# Side-chain requirements for a minibinder against a hemerythrin-like protein

The target is a hemerythrin-like domain-containing protein from Gammaproteobacteria, and the sequence used here may represent one domain of it. The binding site is largely helical and brings together residues from the N-terminal half of the chain and from its C-terminal stretch.

Target sequence: MKMQWTDEYEIGIGVIDGQHQRIVEYINRIDDFEQSGDQEAMNDVLASLVDYTLSHFAFEEALMEDVGYQELAEHKLTHDSFRRQIERLKARHDQGEKVAVELSEMLLTWLLKHIMTDDQSYAPQVRKQLLTTPMQEQKNWVRRATERFFS

The starting design is a 69-residue minibinder that meets this site with two helices.

Starting sequence: SSEEEEERLKRVYKERVEEALDEYEEDYVASGGDDAEENFALFMVLLFEVQLILAEYKRVRRELRRRRQ

Co-folded model of the target and the binder:
């Protein structure tokens, strides 16, 4: 299924809205690969998208932990629920089911909704903390969050 | 050796993360650091770039290991 970018996905920050549009474009490419039947390319792109999604969750959780975000525990429950759904679909894929399109649609829908919800629910606290946290410490938040991915 | 190639790969992508952090610093300094909307937008761009770098690293590492199997 192809997604068109519409105003309902915009959050009014031009750079961030462009990033959301790029995510939609990547998901549409997965749909094109499914229709072409190049199964090996499809599997590689799907694996990369799953890795990106799970890495995003782990990265966000580490950053929230470092900044002391008060709703981290509830946020992690949402991530864990979605991670379990990804694992179930991945297991069906490993058993030979054709679930690539279903997984990409689930990722698109969930990621777009999650991004919009996160911006609405925690953005005021992040904006405030960015103003009160020295820029070098902000960079350290990001460094610490990335360290687990290189091990 | 295989271990040396993976360490070289890690170094390359860690450098890309540092380059993204340097670009963030430059943009942050140019903005003055006192506008909450601009700071948030710059930080979100940084997070997106870093996540893309990490995803690419994992993809390339997986391909490297596959070629050796």
């Amino acid at each position: 299924m192809k997604m068109q970018w519409t105003d309902e996905y915009e959050i009014g920050i031009g750079v961030i809205d462009g990033q959301h549009q790029r995510i939609v474009e990547y998901i549409n490419r997965i749909d094109d690969f499914e229709q072409s039947g190049d199964q090996e390319a499809m599997n590689d792109v799907l694996a990369s998208l799953v890795d990106y999604t799970l890495s995003h969750f782990a990265f966000e959780e580490a950053l929230m932990e470092d900044v002391g975000y008060q709703e981290l525990a509830e946020h992690k429950l949402t991530h864990d629920s979605f991670r379990r759904q990804i694992e179930r679909l991945k297991a069906r894929h490993d058993q030979g089911e054709k679930v690539a399109v279903e997984l990409s649609e689930m990722l698109l829908t969930w990621l777009l909704k999650h991004i919009m919800t996160d911006d609405q629910s925690y953005a005021p606290q992040v904006r405030k903390q960015l103003l009160t946290t020295p820029m070098q410490e902000q960079k350290n938040w990001v460094r610490r969050a990335t360290e687990r991915f290189f091990s | 050796s295989s271990e040396e190639e993976e360490e070289r790969l890690k170094r390359v992508y860690k450098e890309r993360v540092e380059e993204a952090l340097d670009e963030y610093e430059e943009d942050y300094v140019a903005s003055g650091g006192d506008d909450a909307e601009e700071n948030f937008a710059l930080f979100m761009v940084l997070l997106f770039e870093v996540q893309l770098i990490l995803a690419e690293y994992k993809r390339v590492r997986r391909e490297l290991r596959r070629r050796r199997q």

All structures here are generated by a model, and every effect on binding is predicted from those interfaces rather than measured. Each step makes one mutation in the incumbent, the best design so far, and is compared with it.

## 1. Binder Lys58, second helix

Mutating lysine 58 to aspartate leaves predicted affinity about the same. The lysine lies against the target's Asp51 and Phe149, whereas the aspartate gives up that packing and puts a negative charge near the same Asp51. Even this unfavorable pairing is tolerated, which suggests that the position contributes little. The starting design remains the incumbent.

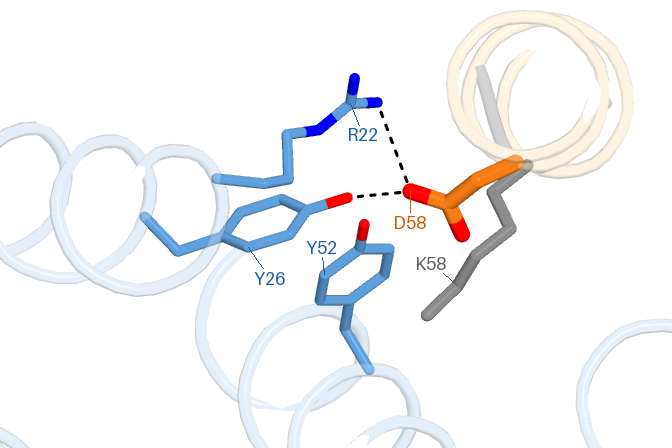
Lysine 58 (gray) to aspartate (orange), with the old binder overlaid on the new pose and target residues Arg22, Tyr26 and Tyr52 in blue. Dashes in these pictures mark polar contacts in a single prediction; the text goes by what most predictions agree on, which may be fewer bonds.

## 2. Binder Phe40, second helix

Changing phenylalanine 40 to valine makes no appreciable difference in silico. The ring reaches the target's Ile13, Ala123, Val126, Arg127 and Leu130, while valine reaches only Arg127 and Leu130. The wider hydrophobic coverage appears dispensable, but giving it up gains nothing, so phenylalanine stays.

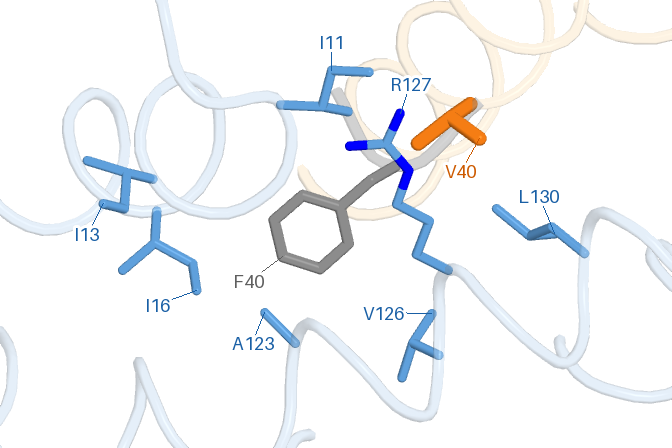
Phenylalanine 40 to valine, among target residues including Ile13, Val126, Arg127 and Leu130.

## 3. Binder Tyr57, second helix

Tyrosine 57 to phenylalanine comes out level in the prediction and is not retained. Either ring rests on the target's Phe150, so the hydroxyl seems unnecessary for this aromatic contact. The pose shifts, exchanging some polar contacts elsewhere for new packing, without net benefit.

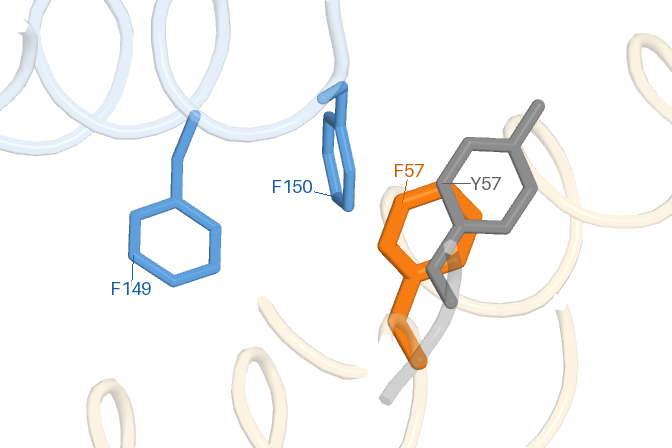
Tyrosine 57 to phenylalanine, beside target Phe149 and Phe150.

## 4. Binder Asn39, second helix

Predicted affinity holds steady when asparagine 39 is changed to methionine. Asparagine only grazes the target's Leu130 and Leu131, and methionine finds no lasting partner. Added hydrophobic surface presumably has little value when it does not reach the target, and asparagine is kept.

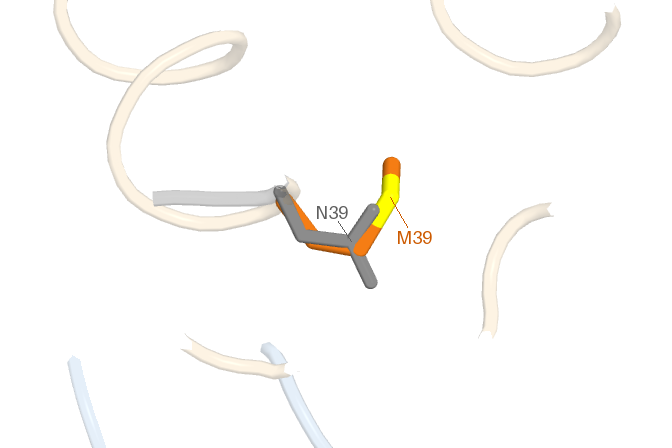
Asparagine 39 to methionine, with the old binder overlaid on the new pose and no target residue near enough to show.

## 5. Binder Leu21, first helix

With leucine 21 mutated to isoleucine, predicted affinity rises. Both isomers sit against the target's Lys139, Val142 and Arg143, so the local contacts do not explain the gain. The pose does shift: binder Phe40, Leu47 and Gln51 pick up target Leu131, Val15 and Gln19, respectively, while some other packing is lost. The β-branched side chain may seat the binder differently, and Ile21 is carried forward.

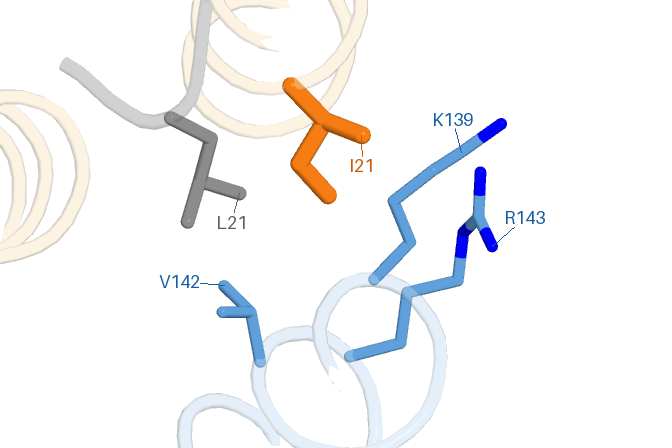
Leucine 21 to isoleucine, with target Lys139, Val142 and Arg143.

## 6. Binder Glu37, second helix

Glutamate 37 to leucine underperforms the incumbent in silico and is discarded. The glutamate forms a salt bridge with the target's Arg127, whereas leucine makes no persistent contact, and binder Phe40 also loses its hold on that arginine. The likely cost is the removal of a charge pair with no hydrophobic contact in its place.

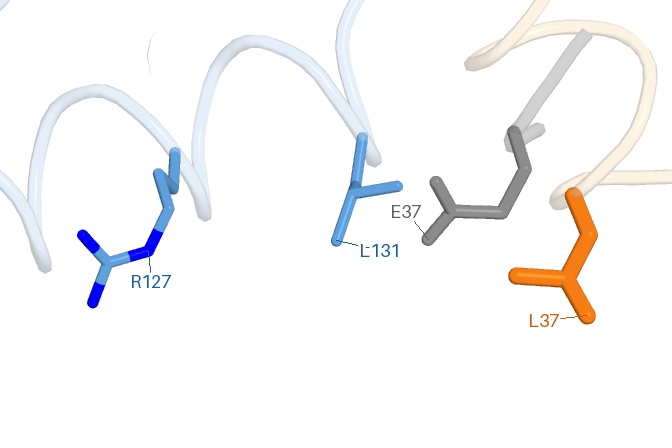
Glutamate 37 to leucine, near target Arg127 and Leu131.

## 7. Binder Tyr24, first helix

Mutating tyrosine 24 to phenylalanine leaves predicted affinity essentially unchanged. The ring still lies against the target's Met135 and Lys139, but the hydrogen bond to Gln138 disappears with the hydroxyl. In this background, ring packing seems sufficient. The incumbent keeps its tyrosine.

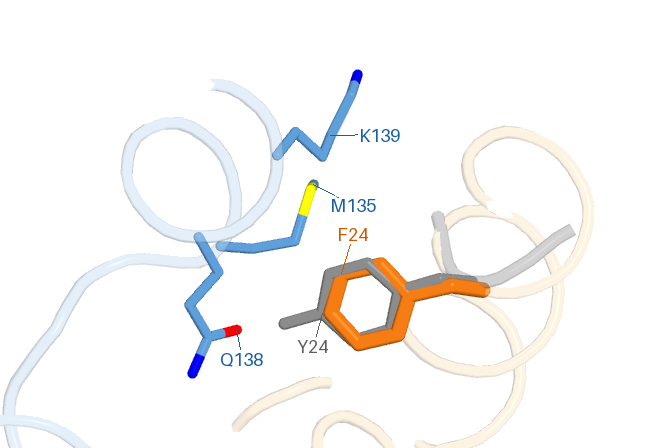
Tyrosine 24 to phenylalanine, with target Met135, Gln138 and Lys139.

## 8. Binder Lys58, second helix

Lysine 58 to serine performs on a par with the incumbent in silico and is not adopted. In the current pose the lysine donates a hydrogen bond to the target's Ser55, while the short serine merely brushes Phe149. Together with the aspartate result, this suggests that neither length nor positive charge matters much here.

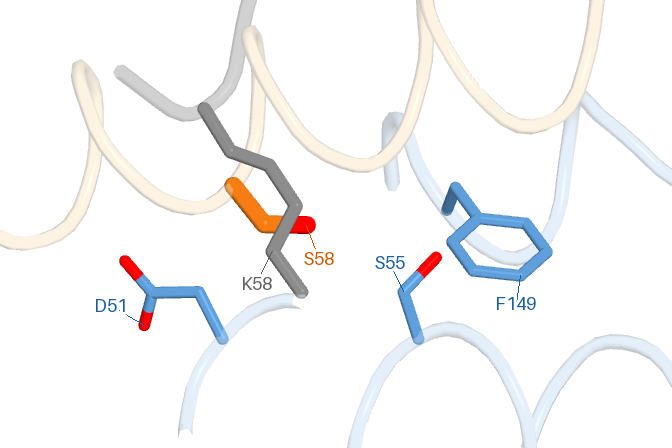
Lysine 58 to serine, near target Asp51, Ser55 and Phe149.

## 9. Binder Ala36, second helix

Predicted affinity falls when alanine 36 is mutated to leucine. Alanine scarcely reaches the target's Leu131, whereas leucine meets both Leu131 and Arg127. More contact therefore brings no benefit. The bulk may disturb the fit elsewhere, since binder Ile21 loses contact with target Arg143, but the cause is uncertain. Alanine stays.

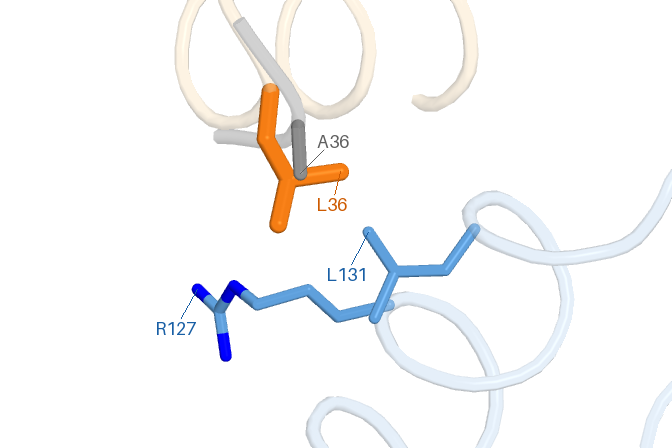
Alanine 36 to leucine, with the old binder overlaid on the new pose beside target Arg127 and Leu131.

## 10. Binder Tyr24, first helix

Tyrosine 24 to aspartate comes out behind in the prediction. Aspartate forms a salt bridge with the target's Lys139 but gives up the tyrosine's contacts with Met135 and Gln138. The pose shifts, and binder Glu25 loses its own bridge to Lys139. One charge pair thus seems merely to replace another while the ring's packing is forfeited, and the mutation is dropped.

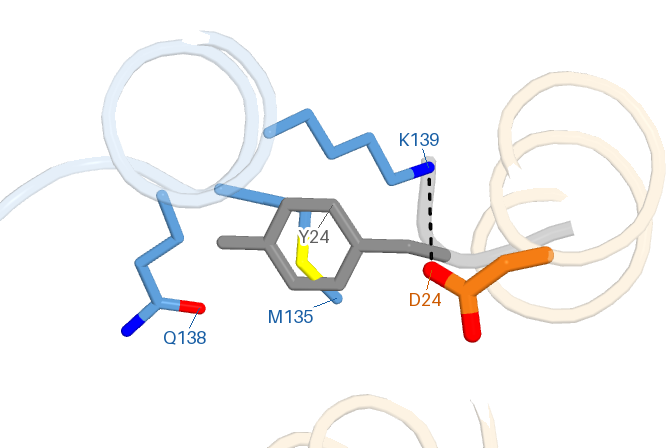
Tyrosine 24 to aspartate, beside target Met135, Gln138 and Lys139.

## 11. Binder Glu18, first helix

Shortening glutamate 18 to aspartate decreases predicted affinity. Glutamate lies along the target's Arg143 and forms a salt bridge with it, while aspartate, one methylene shorter, hardly makes contact. The negative charge appears useful only when the side chain is long enough to deliver it, and Glu18 is retained.

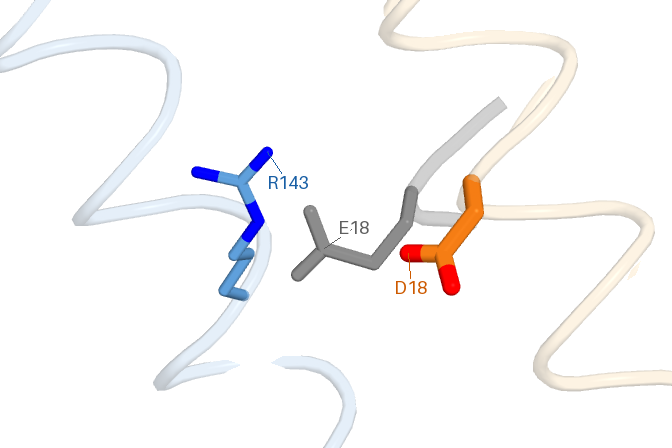
Glutamate 18 to aspartate, with target Arg143.

## 12. Binder Phe40, second helix

Phenylalanine 40 to tyrosine outperforms the incumbent in silico. The ring stays against the target's Leu130 and Leu131, and the new hydroxyl forms a hydrogen bond with the backbone of Gly12, in a target loop. This polar anchor plausibly outweighs the accompanying losses, which include the contacts of both the ring and binder Glu37 with target Arg127. Tyr40 joins Ile21 in the incumbent.

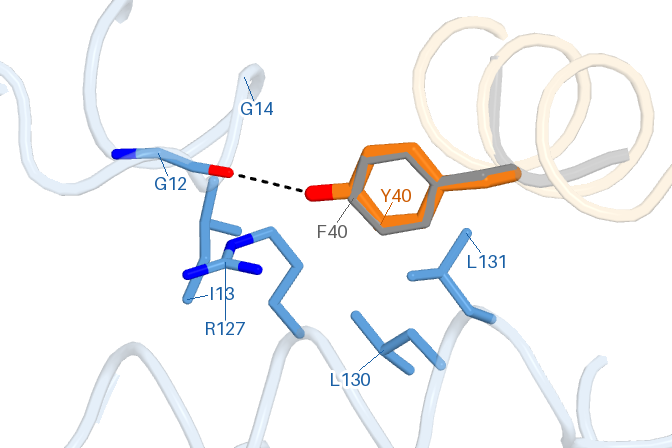
Phenylalanine 40 to tyrosine, among target residues including Gly12, Arg127, Leu130 and Leu131.

## 13. Binder Glu18, first helix

On mutation of glutamate 18 to tryptophan, predicted affinity falls. The indole spreads over the target's Arg143, Thr146 and Glu147 but cannot reproduce the salt bridge to Arg143. Read alongside the aspartate variant, this implies that the position needs charge and reach together. Glutamate again stays.

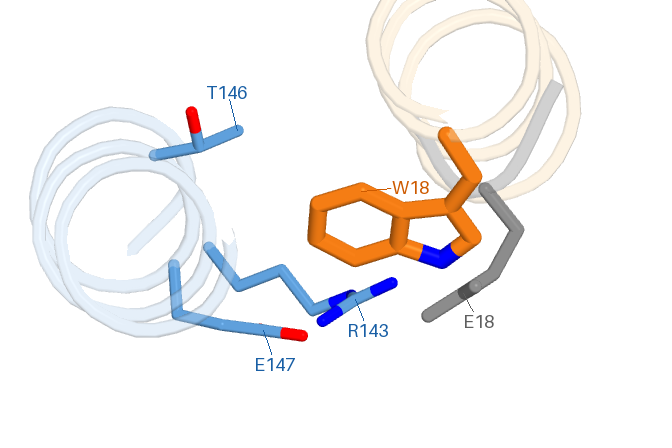
Glutamate 18 to tryptophan, with target Arg143, Thr146 and Glu147.

## 14. Binder Tyr24, first helix

Tyrosine 24 to serine comes out far behind in the prediction and is rejected. Where tyrosine engages the target's Met135, Gln138 and Lys139, serine only skims Met135. Contacts on the binder's second helix also rearrange: Asn39 takes up target Gln138, and Tyr40 loses its bond to target Gly12. The ring at position 24 may therefore help to organize the interface beyond its own neighbors.

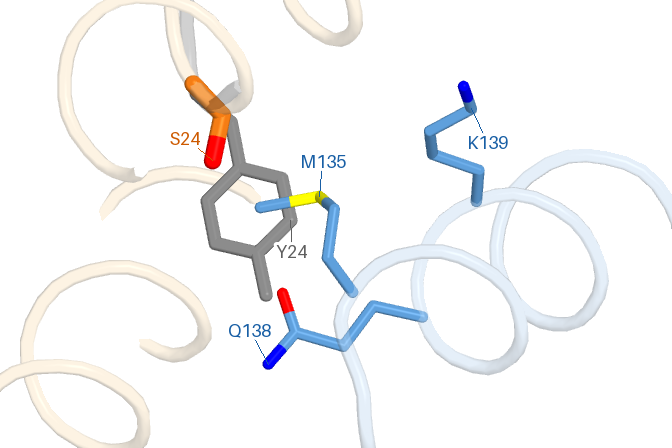
Tyrosine 24 to serine, near target Met135, Gln138 and Lys139.

## 15. Binder Arg61, second helix

Changing arginine 61 to tyrosine decreases predicted affinity. Arginine donates a hydrogen bond to the backbone of Ser151, the last residue of the target sequence, whereas tyrosine makes no stable contact. A long, flexible, positively charged donor probably suits this chain end better than a rigid ring, and the arginine is kept.

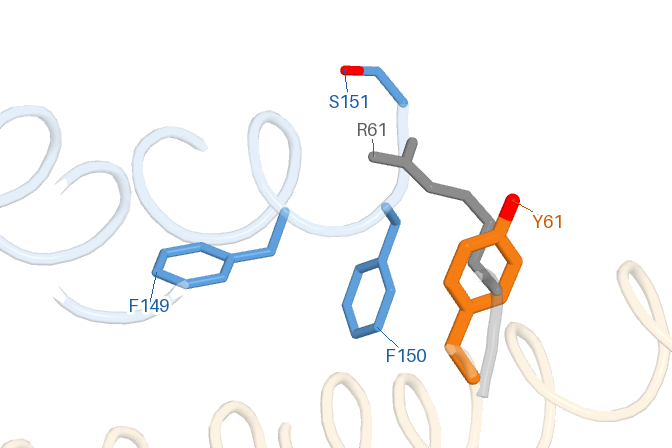
Arginine 61 to tyrosine, beside target Phe149, Phe150 and Ser151.

## 16. Binder Tyr24, first helix

Tyrosine 24 to phenylalanine, now made in the presence of Tyr40, underperforms in silico. Phenylalanine touches the target's Met135, Gln138 and Lys139 but lacks the hydrogen bond to Gln138. The same mutation is neutral in step 7, so the value of the hydroxyl seems to depend on the rest of the binder, although the contacts do not reveal why. Tyr24 remains.

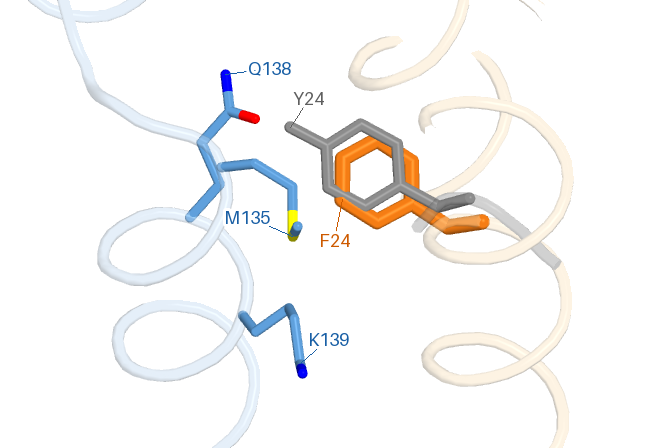
Tyrosine 24 to phenylalanine, alongside target Met135, Gln138 and Lys139.

## 17. Binder Lys14, first helix

Predicted affinity decreases with the mutation of lysine 14 to isoleucine. Both side chains lean on the target's Phe150, but only lysine also pairs with Glu147. Binder Arg61 loses its bond to target Ser151 as well. Lysine, which is retained, probably suits this spot because it offers an aliphatic stem to the ring and a charged tip to the carboxylate.

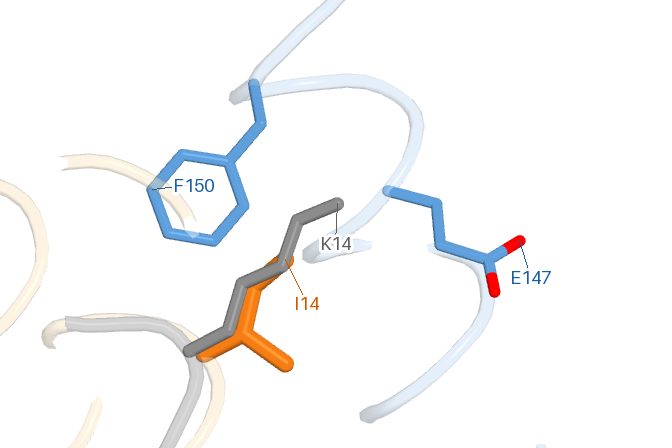
Lysine 14 to isoleucine, with target Glu147 and Phe150.

## 18. Binder Gln51, second helix

When glutamine 51 is mutated to aspartate, predicted affinity rises sharply. Glutamine contacts the target's Gln19, Tyr52 and Phe59 but forms a hydrogen bond only with Gln19. Aspartate relinquishes Phe59 and accepts hydrogen bonds from both Gln19 and Tyr52. Farther along the helix, binder Ala55 now meets target Tyr52, and binder Arg62 bonds to target Ser48. The compact carboxylate may satisfy both donors while letting the helix settle closer. Asp51 enters the incumbent.

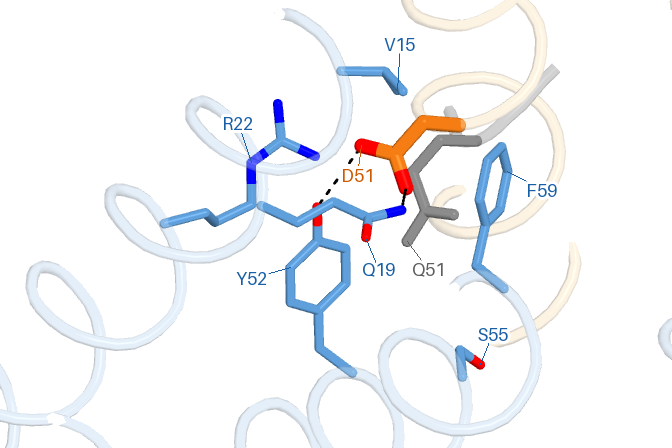
Glutamine 51 to aspartate, among target residues including Gln19, Arg22, Tyr52 and Phe59.

## 19. Binder Ala36, second helix

Alanine 36 to proline leaves predicted affinity much as it is. Each residue makes only glancing contact with the target's Leu131. Proline often disrupts helices, but it may be tolerated here because it sits early in the helix and adds less bulk than leucine. The incumbent is unchanged.

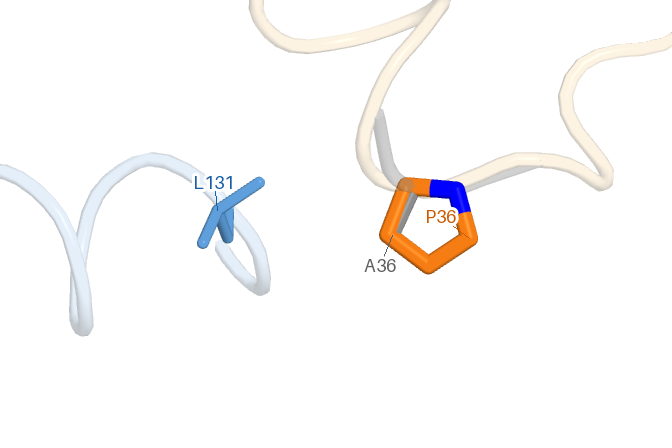
Alanine 36 to proline, near target Leu131.

## The resulting design and the preferences of the target

The best design overall is that of step 18, which combines leucine 21 to isoleucine, phenylalanine 40 to tyrosine and glutamine 51 to aspartate. It comes out far ahead of the starting design in the prediction, and its interface is modelled with confidence.

Final sequence: SSEEEEERLKRVYKERVEEAIDEYEEDYVASGGDDAEENYALFMVLLFEVDLILAEYKRVRRELRRRRQ

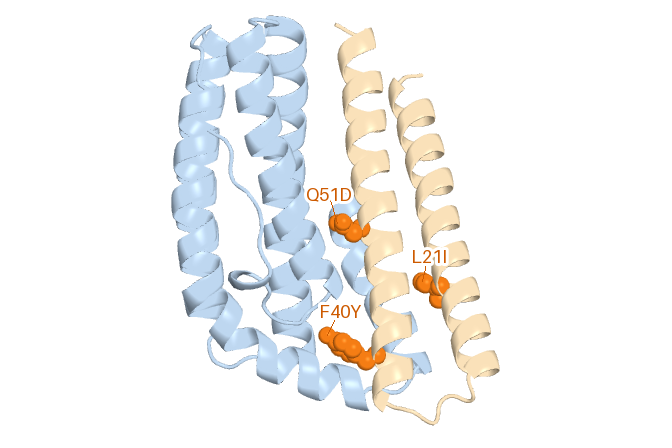
The final complex, with the target in pale blue, the binder in pale orange and the side chains that differ from the start as orange spheres.

The predictions favor a binder that places polar groups precisely around hydrophobic packing. On the second helix, this means a short acceptor, aspartate, at position 51 for the target's Gln19 and Tyr52, and a tyrosine at position 40 to link the Gly12 backbone with Leu130 and Leu131. On the first helix, isoleucine is preferred to leucine at position 21. Position 24 calls for an aromatic ring against target Met135 and Lys139, with tyrosine the safer choice, although its bond to Gln138 is absent from the final model. Binder Phe43, Met44, Leu47 and Leu54 supply further hydrophobic packing, but no step tests them.

Around these contacts, the predictions favor long charged side chains: binder Lys14 for target Glu147, Glu18 for Arg143, Glu37 for Arg127, and Arg61 for the Ser151 backbone. They disfavor exchanging these for hydrophobic or aromatic residues, shortening Glu18, removing the ring at position 24, or adding a bulky leucine at position 36. Binder positions 39, 57 and 58 tolerate the substitutions tried, but none of those increases predicted affinity.